Shaping a nanobody against an Xre/MbcA/ParS-like antitoxin domain

This site asks a binder to handle two kinds of chemistry at once. Helices present aliphatic side chains and a tryptophan, while nearby loops mix nonpolar rings with polar groups, charges and exposed backbone. A binder must cover the oily surface without leaving polar atoms short of partners. The target is an antitoxin Xre/MbcA/ParS-like toxin-binding domain-containing protein from Azospirillaceae, and the binder is a nanobody of 119 residues.

Target sequence: MRERRCAMRHAAPVNPGLLGPALEAVAEPGGRHLDPRRLIELTGMRVQELAALAGVDRNTIARNPHSPKVQEAVGEVVRLLESATEVAGDLDRALLWYRHQPIEAYRFRTPAELVADGHAEAVMAYLDDLRHGTYA

Starting nanobody: QVQLQESGGGLVQAGGSLRLSCAASGIDIGLASLAWYRQTPGKQRERIAIIGILGQTTYVDSVKGRFTISRDDAKNTMYLQMNSLIPEDTAVYYCNLQRHEGGDRRQFWGRGTQVTVSS

Co-folded model of the target and the binder:
Amino acid sequence: MRERRCAMRHAAPVNPGLLGPALEAVAEPGGRHLDPRRLIELTGMRVQELAALAGVDRNTIARNPHSPKVQEAVGEVVRLLESATEVAGDLDRALLWYRHQPIEAYRFRTPAELVADGHAEAVMAYLDDLRHGTYA
Amino acid sequence: QVQLQESGGGLVQAGGSLRLSCAASGIDIGLASLAWYRQTPGKQRERIAIIGILGQTTYVDSVKGRFTISRDDAKNTMYLQMNSLIPEDTAVYYCNLQRHEGGDRRQFWGRGTQVTVSS
């Protein structure tokens, strides 16, 4: 099995001032791994949705949170939230957008619903368009 | 109970300016996408400006460059600054709030405020 590691798996143990706010909220103490439970608490994502995103069984989230697949999925959502935070100016506003903003082009689904449906790349593209002034 | 209350409408001469406000109660606008609509008699209501939760805006061509939508989430209020008004801007203006939560999509409307632009 050949899986690329999420870049965040290689994050150094860190001073909080060196991390983006979403990464800081989700990283374990010591900074070697991301905590899927912190991501779930932060985003309101269900365990089964995160498991589906990672391509693993629900029980794997709790029993093997440091597995490469789980770490990659958590990292993908954290990277998306970091991008949204750059647009929003702060993490709290990015999280409100993530959970509540209907996106007309995608049948008024929220970013959270699109990610849960396996469309994180569409949300990233939408954020790129916002940076260039294309969509509201 | 969610309520939206528009204010700031009235009579203004062409070339003039008005600022509309939409004060919300019973809901935190920070959870919502916001819009202004307008309607002239006998025509369908037209969405003219949108402001998302991230503060990004979109306008229809007929108002672009003249109108500015904004939000002040701390005051739970949305605004429409209308500059360079023309008689064709005469309409009832409505604020609109869209809240999406857990698969539920809800809309709320204000009662409207009349804007009349005289030549």

All structures and all shifts in binding described here come from computation, and none has been checked by measurement. Residues are numbered sequentially along each chain, with no antibody numbering scheme. Every change is made in the binder, and each variant is built on and compared with the running best, initially the starting nanobody.

1. L31I changes a CDR1 leucine that rests against target H100. The calculation finds it neutral, and the starting design remains the running best. Isoleucine touches the same histidine, so this contact seems indifferent to where the side chain branches.

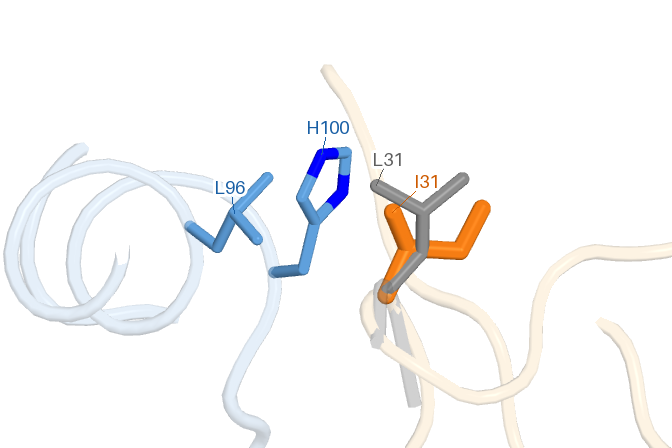
L31I near target L96 and H100, with the old side chain in gray, the new one in orange and target residues in blue. Each close-up shows one of several predicted models, with close polar atoms joined by dashes; the text follows the consensus of the predictions, so the two can differ.

2. L54Y+R105S replaces a CDR2 leucine lying against target V87, A88 and W97, and a CDR3 arginine lying against target F108. The pair is predicted to destabilize the complex severely and is dropped. No reliable binding pose emerges. Tyrosine may be too large or polar for the leucine's niche, and serine too short to cover F108, but the two effects cannot be separated.

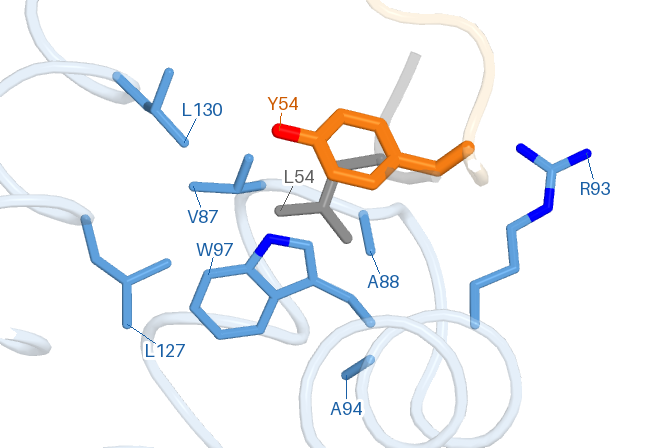
L54Y among target V87, A88, W97 and their neighbors.

3. R99T shortens a CDR3 arginine that has no consistent contact with the target. The result is a predicted gain, and this variant becomes the running best. Threonine only grazes target H100 and P102, while binder S33, E101 and G103 lose contacts with target P102, H100 and E113, respectively. These contacts do not explain the gain. A compact, uncharged residue may simply suit the loop better than a long, unpaired cation.

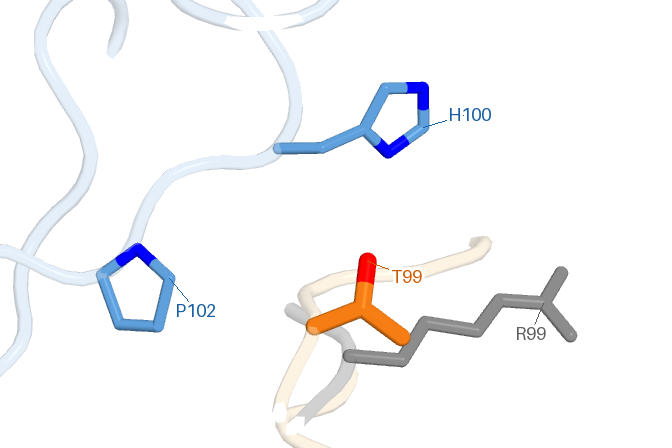
R99T beside target H100 and P102.

4. I53L alters a CDR2 isoleucine that nestles among target L96, W97, H100 and Q101 and hydrogen-bonds to Q101 through its backbone. The calculation disfavors it, so I53 stays. Leucine makes backbone hydrogen bonds to target R93 and Q101, and binder S33 and Q56 gain contacts. However, binder positions 31 and 53 both stop packing against target H100, and a backbone hydrogen bond to that histidine disappears. Isoleucine's branching probably seats the binder more closely on it.

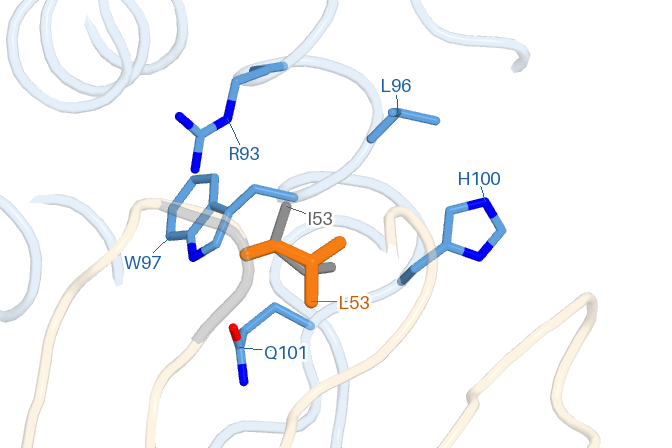
I53L with target R93, L96, W97, H100 and Q101.

5. I53D puts a carboxylate in place of the same isoleucine, among target L96, W97, H100 and Q101. It is predicted to be strongly deleterious and is discarded. The model finds no dependable pose. Aspartate would have to give up water to enter a largely nonpolar recess, which is a likely cost.

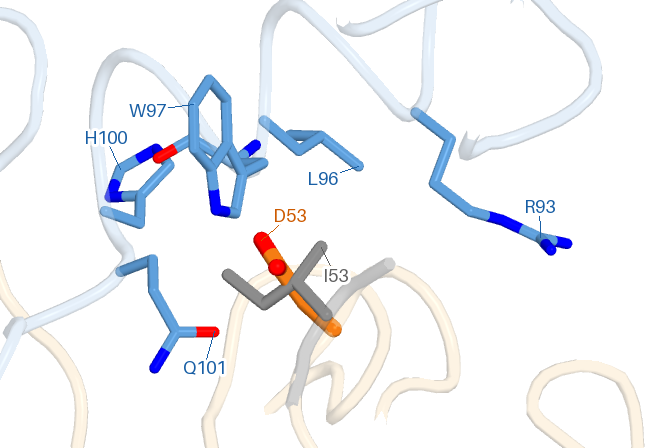
I53D laid onto the earlier design's pose, near target L96, W97, H100 and Q101.

6. I53F offers those four target residues an aromatic ring in place of isoleucine. A large predicted loss follows, and the running best is unchanged. Again the pose is uncertain. Phenylalanine is hydrophobic but also broad and rigid, so together with the leucine result this suggests that the recess selects for shape as well.

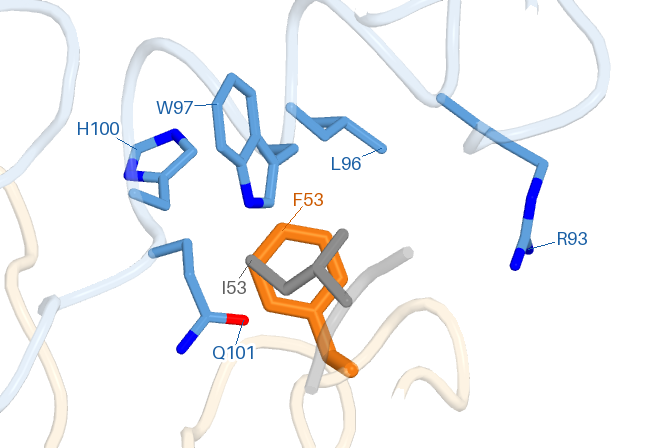
I53F near target L96, W97, H100 and Q101.

7. L31I+H100N changes binder L31, now touching target L96 and H100, and binder H100 in CDR3. The latter packs against target H100, T110 and E113 and forms backbone hydrogen bonds with the target histidine. The pair is predicted to stabilize the complex, and both changes enter the running best. I31 touches only target H100. N100 keeps a backbone hydrogen bond to that histidine, lies against target P102 and T110, and hydrogen-bonds to target E113 and the backbone of F108. Binder S33 also regains target P102. Since L31I alone is neutral in the starting design, the new amide is the likelier source of the gain, though it is not tested alone.

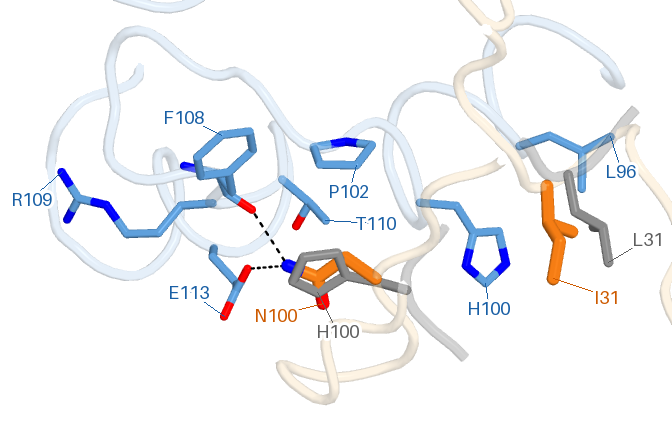
L31I+H100N with target L96, H100, P102, F108, T110 and E113.

8. S33N enlarges a CDR1 serine that hydrogen-bonds to target Q101 and touches P102. It is predicted to be tolerated without benefit, so serine stays. Asparagine preserves both contacts, and the backbone of binder L54 gains a hydrogen bond to target R93. Either polar side chain appears able to partner Q101.

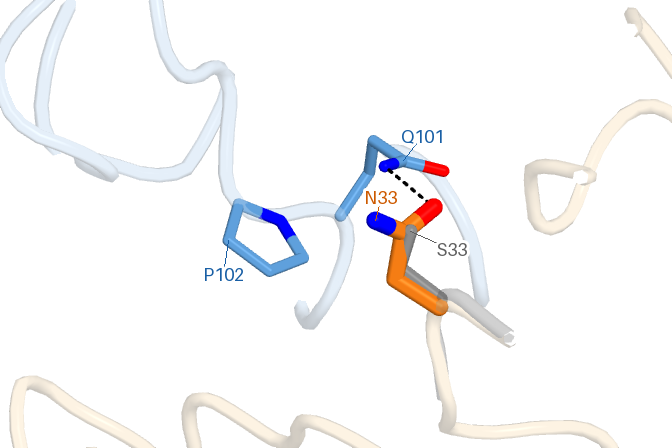
S33N beside target Q101 and P102.

9. I53R+N100D introduces two charges, one at the isoleucine against target L96, W97, H100 and Q101, the other at the asparagine bonded to target H100, F108 and E113. The calculation strongly disfavors the pair, and neither change is kept. There is no trustworthy pose to inspect. Arginine may fit the recess poorly, and aspartate would lose the amide's donor group while facing a negative E113. Either could be responsible.

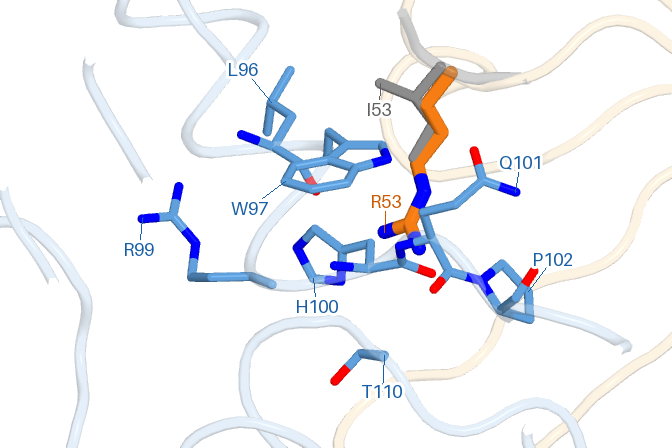
I53R laid onto the earlier design's pose, near target L96, W97, H100 and Q101.

10. G30I adds a side chain to a CDR1 glycine that only brushes target L96. The predicted effect is neutral, and glycine is retained. Isoleucine reaches target R93 and L96, while binder S33 slips off target P102. Extra packing here apparently brings no net reward.

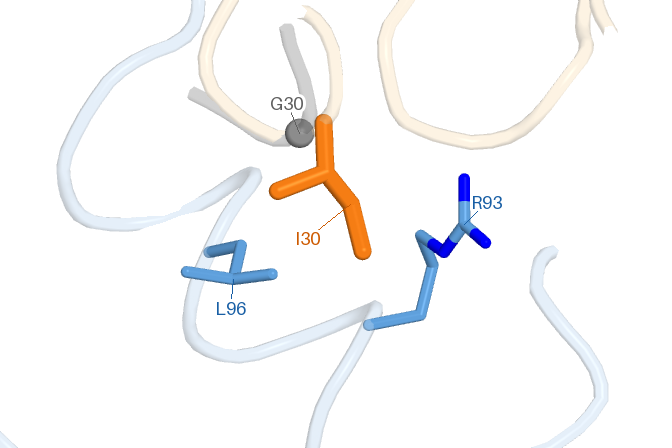
G30I next to target R93 and L96.

11. R105Y exchanges the CDR3 arginine resting on target F108 for an aromatic residue. This is predicted to be advantageous and gives a new running best. Tyrosine covers both target P102 and F108. Elsewhere, binder L54 picks up target A84, and binder S33 loses target P102. A plausible reason for the gain is that an uncharged side chain spanning both rings suits this nonpolar patch better than arginine does.

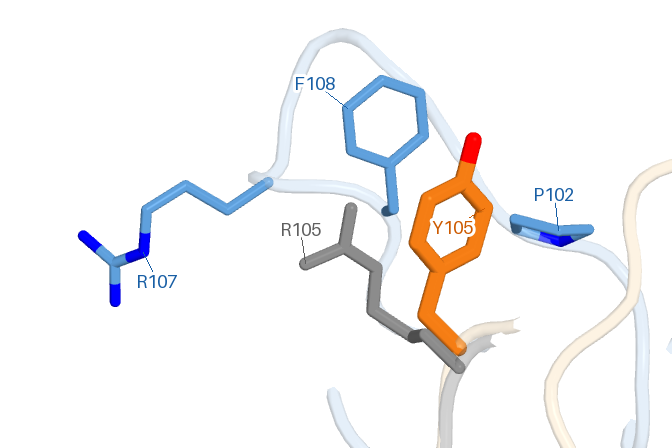
R105Y with target P102, R107 and F108.

12. I53T+L54Q makes two adjacent CDR2 residues polar. I53 sits among target L96, W97, H100 and Q101, and L54 against target A84, V87, A88 and W97. The combination is predicted to be severely damaging and is set aside. No convincing pose is found. Threonine keeps isoleucine's branching, but the pair probably gives up too much hydrophobic contact around W97. The share due to each change is unknown.

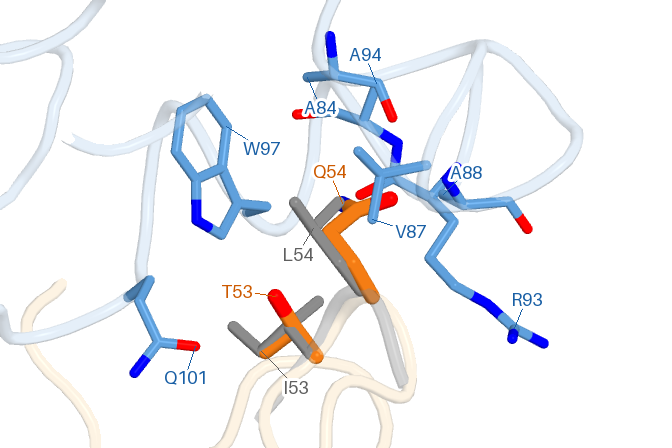
I53T+L54Q laid onto the earlier design's pose, near target A84, V87, A88, W97 and Q101.

13. N100T replaces the binder asparagine that touches target T110 and hydrogen-bonds to target H100, F108 and E113. It is predicted to destabilize the complex, so N100 remains. Threonine lies against target P102 and T110 and bonds to the backbone of target H100, and binder S33 regains P102. The bonds to F108 and E113 are gone, however. A short hydroxyl side chain seems unable to match the amide's reach to both partners.

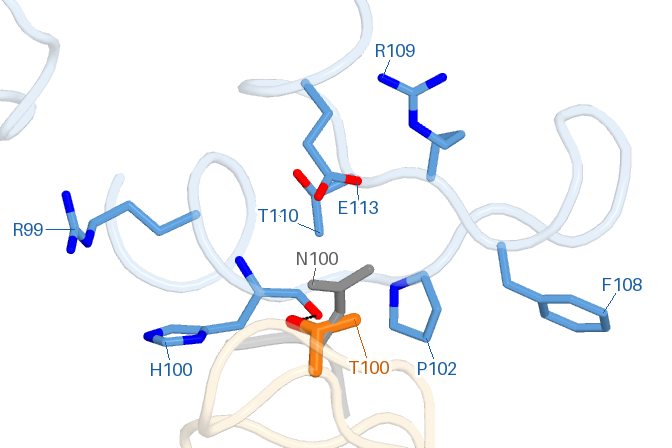
N100T among target H100, P102, F108, T110 and E113.

14. Y105L removes the aromatic ring that covers target P102 and F108. The calculation shows little difference, and the running best keeps tyrosine. Leucine covers the same two residues, although binder L54 no longer reaches target A84. This suggests that covering the patch matters more than aromatic stacking or the tyrosine hydroxyl.

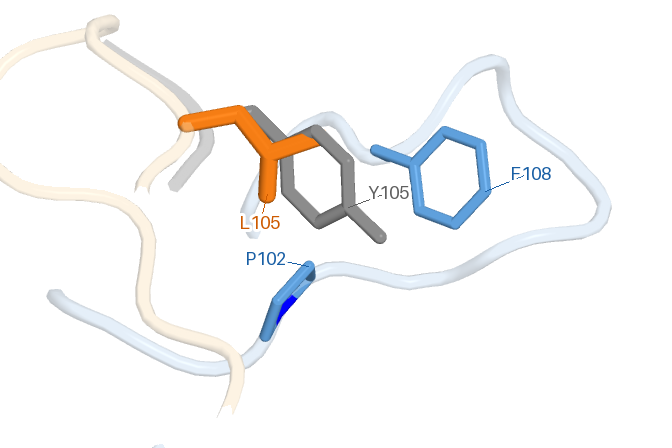
Y105L against target P102 and F108.

15. L54M+Y105H changes the leucine on target A84, V87, A88 and W97 along with the tyrosine on target P102 and F108. Together they are predicted to be neutral, and neither is carried forward. Both new side chains keep their predecessors' contacts, and M54 adds a backbone hydrogen bond to target R93. Flexible methionine and the histidine ring look like workable substitutes, though opposing effects could be canceling.

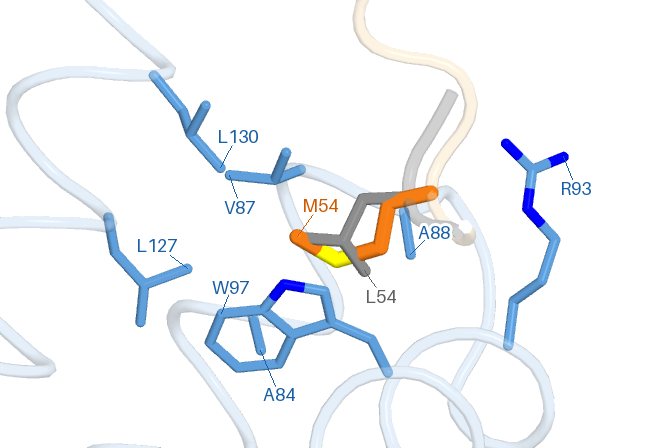
L54M with target A84, V87, A88, R93 and W97.

16. E101Q removes the charge from a CDR3 glutamate that has only a glancing contact with target H100. Neither gain nor loss is predicted, so glutamate stays. Glutamine makes the same faint contact, which suggests that this charge contributes little to the interface.

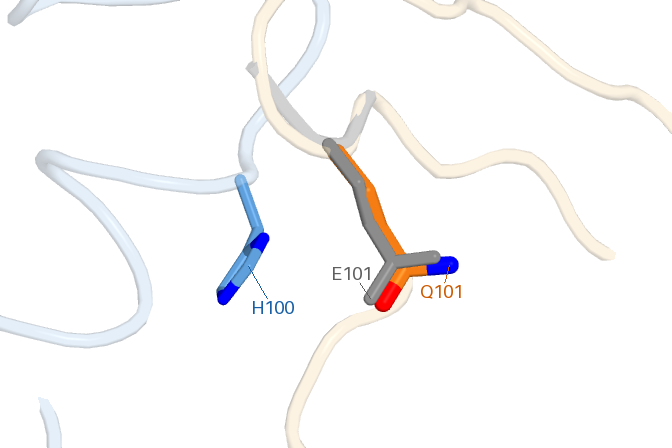
E101Q near target H100.

17. L54F places a larger hydrophobic residue where leucine meets target A84, V87, A88 and W97. It is predicted to be deleterious, and L54 is kept. Phenylalanine retains those partners, reaches target A94, L127 and L130, and makes a backbone hydrogen bond to R93. The broader contact does not account for the loss. The rigid ring may crowd the niche, a reminder that touching more residues need not mean fitting better.

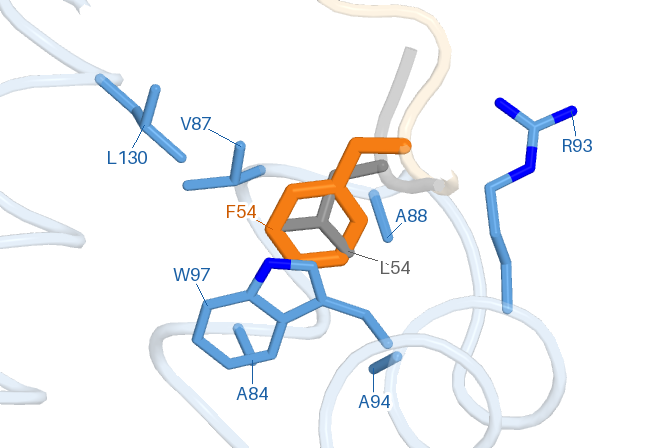
L54F among target A84, V87, A88, A94, W97 and L130.

18. S33T+L54F combines the same replacement of the leucine on target A84, V87, A88 and W97 with a change to the serine bonded to target Q101. The predicted loss is large, and the running best stands. T33 touches target L96 and no longer bonds to Q101. F54 lies against target V87, A88, W97 and L130, and binder N100 loses its backbone-to-backbone bond with target H100. The pair fares worse than L54F alone, so S33T appears to add harm in this setting, perhaps because its methyl group disturbs the approach to Q101.

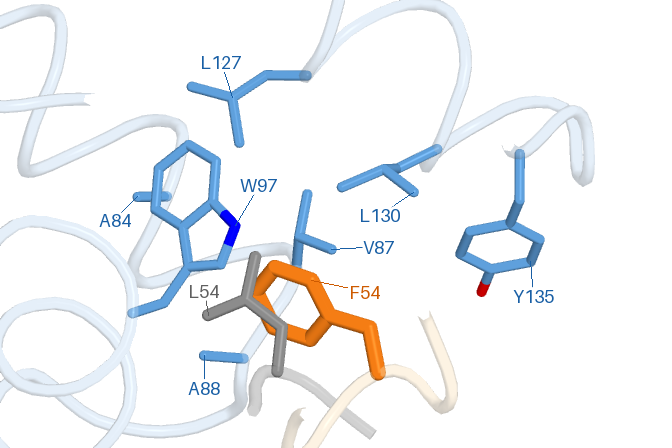
L54F with target A84, V87, A88, W97, L130 and Y135.

The best design overall comes from variant 11 and carries L31I+R99T+H100N+R105Y. The calculation favors it over the starting nanobody by a wide margin and models its interface with confidence.

Final nanobody: QVQLQESGGGLVQAGGSLRLSCAASGIDIGIASLAWYRQTPGKQRERIAIIGILGQTTYVDSVKGRFTISRDDAKNTMYLQMNSLIPEDTAVYYCNLQTNEGGDYRQFWGRGTQVTVSS

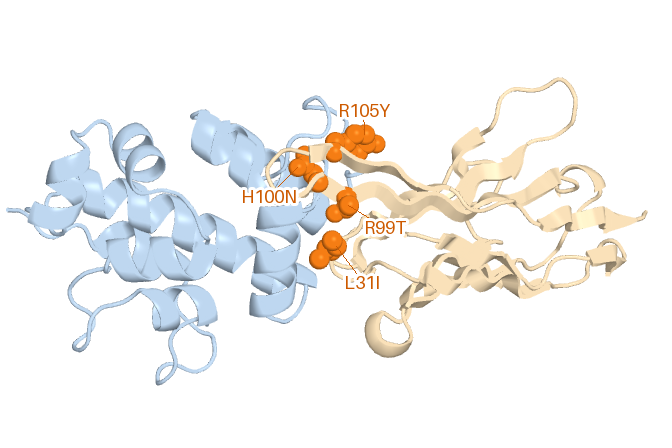
The whole final complex, with the target in pale blue, the binder in pale orange and side chains that differ from the start as orange spheres.

The predictions favor a binder that grips the surface around target W97 with two aliphatic CDR2 residues. Position 53 prefers isoleucine to every alternative tried, even leucine. Position 54 suits leucine, and perhaps methionine, against target A84, V87, A88 and W97. In CDR3, they favor asparagine at 100 to link target H100, F108 and E113, threonine over arginine at 99, and an uncharged side chain such as tyrosine or leucine at 105 to cover target P102 and F108.

Around this core, serine or asparagine at binder position 33 can hydrogen-bond to target Q101, and either leucine or isoleucine serves at 31. Binder R47 pairs with target E104 in the model, while binder Q56 and T58 touch target L130 and Y135, but these three positions are untested. The predictions argue against aromatic rings at 53 or 54, charge at 53, making both residues polar, and any change that gives up the hydrogen bonds at 33 or 100.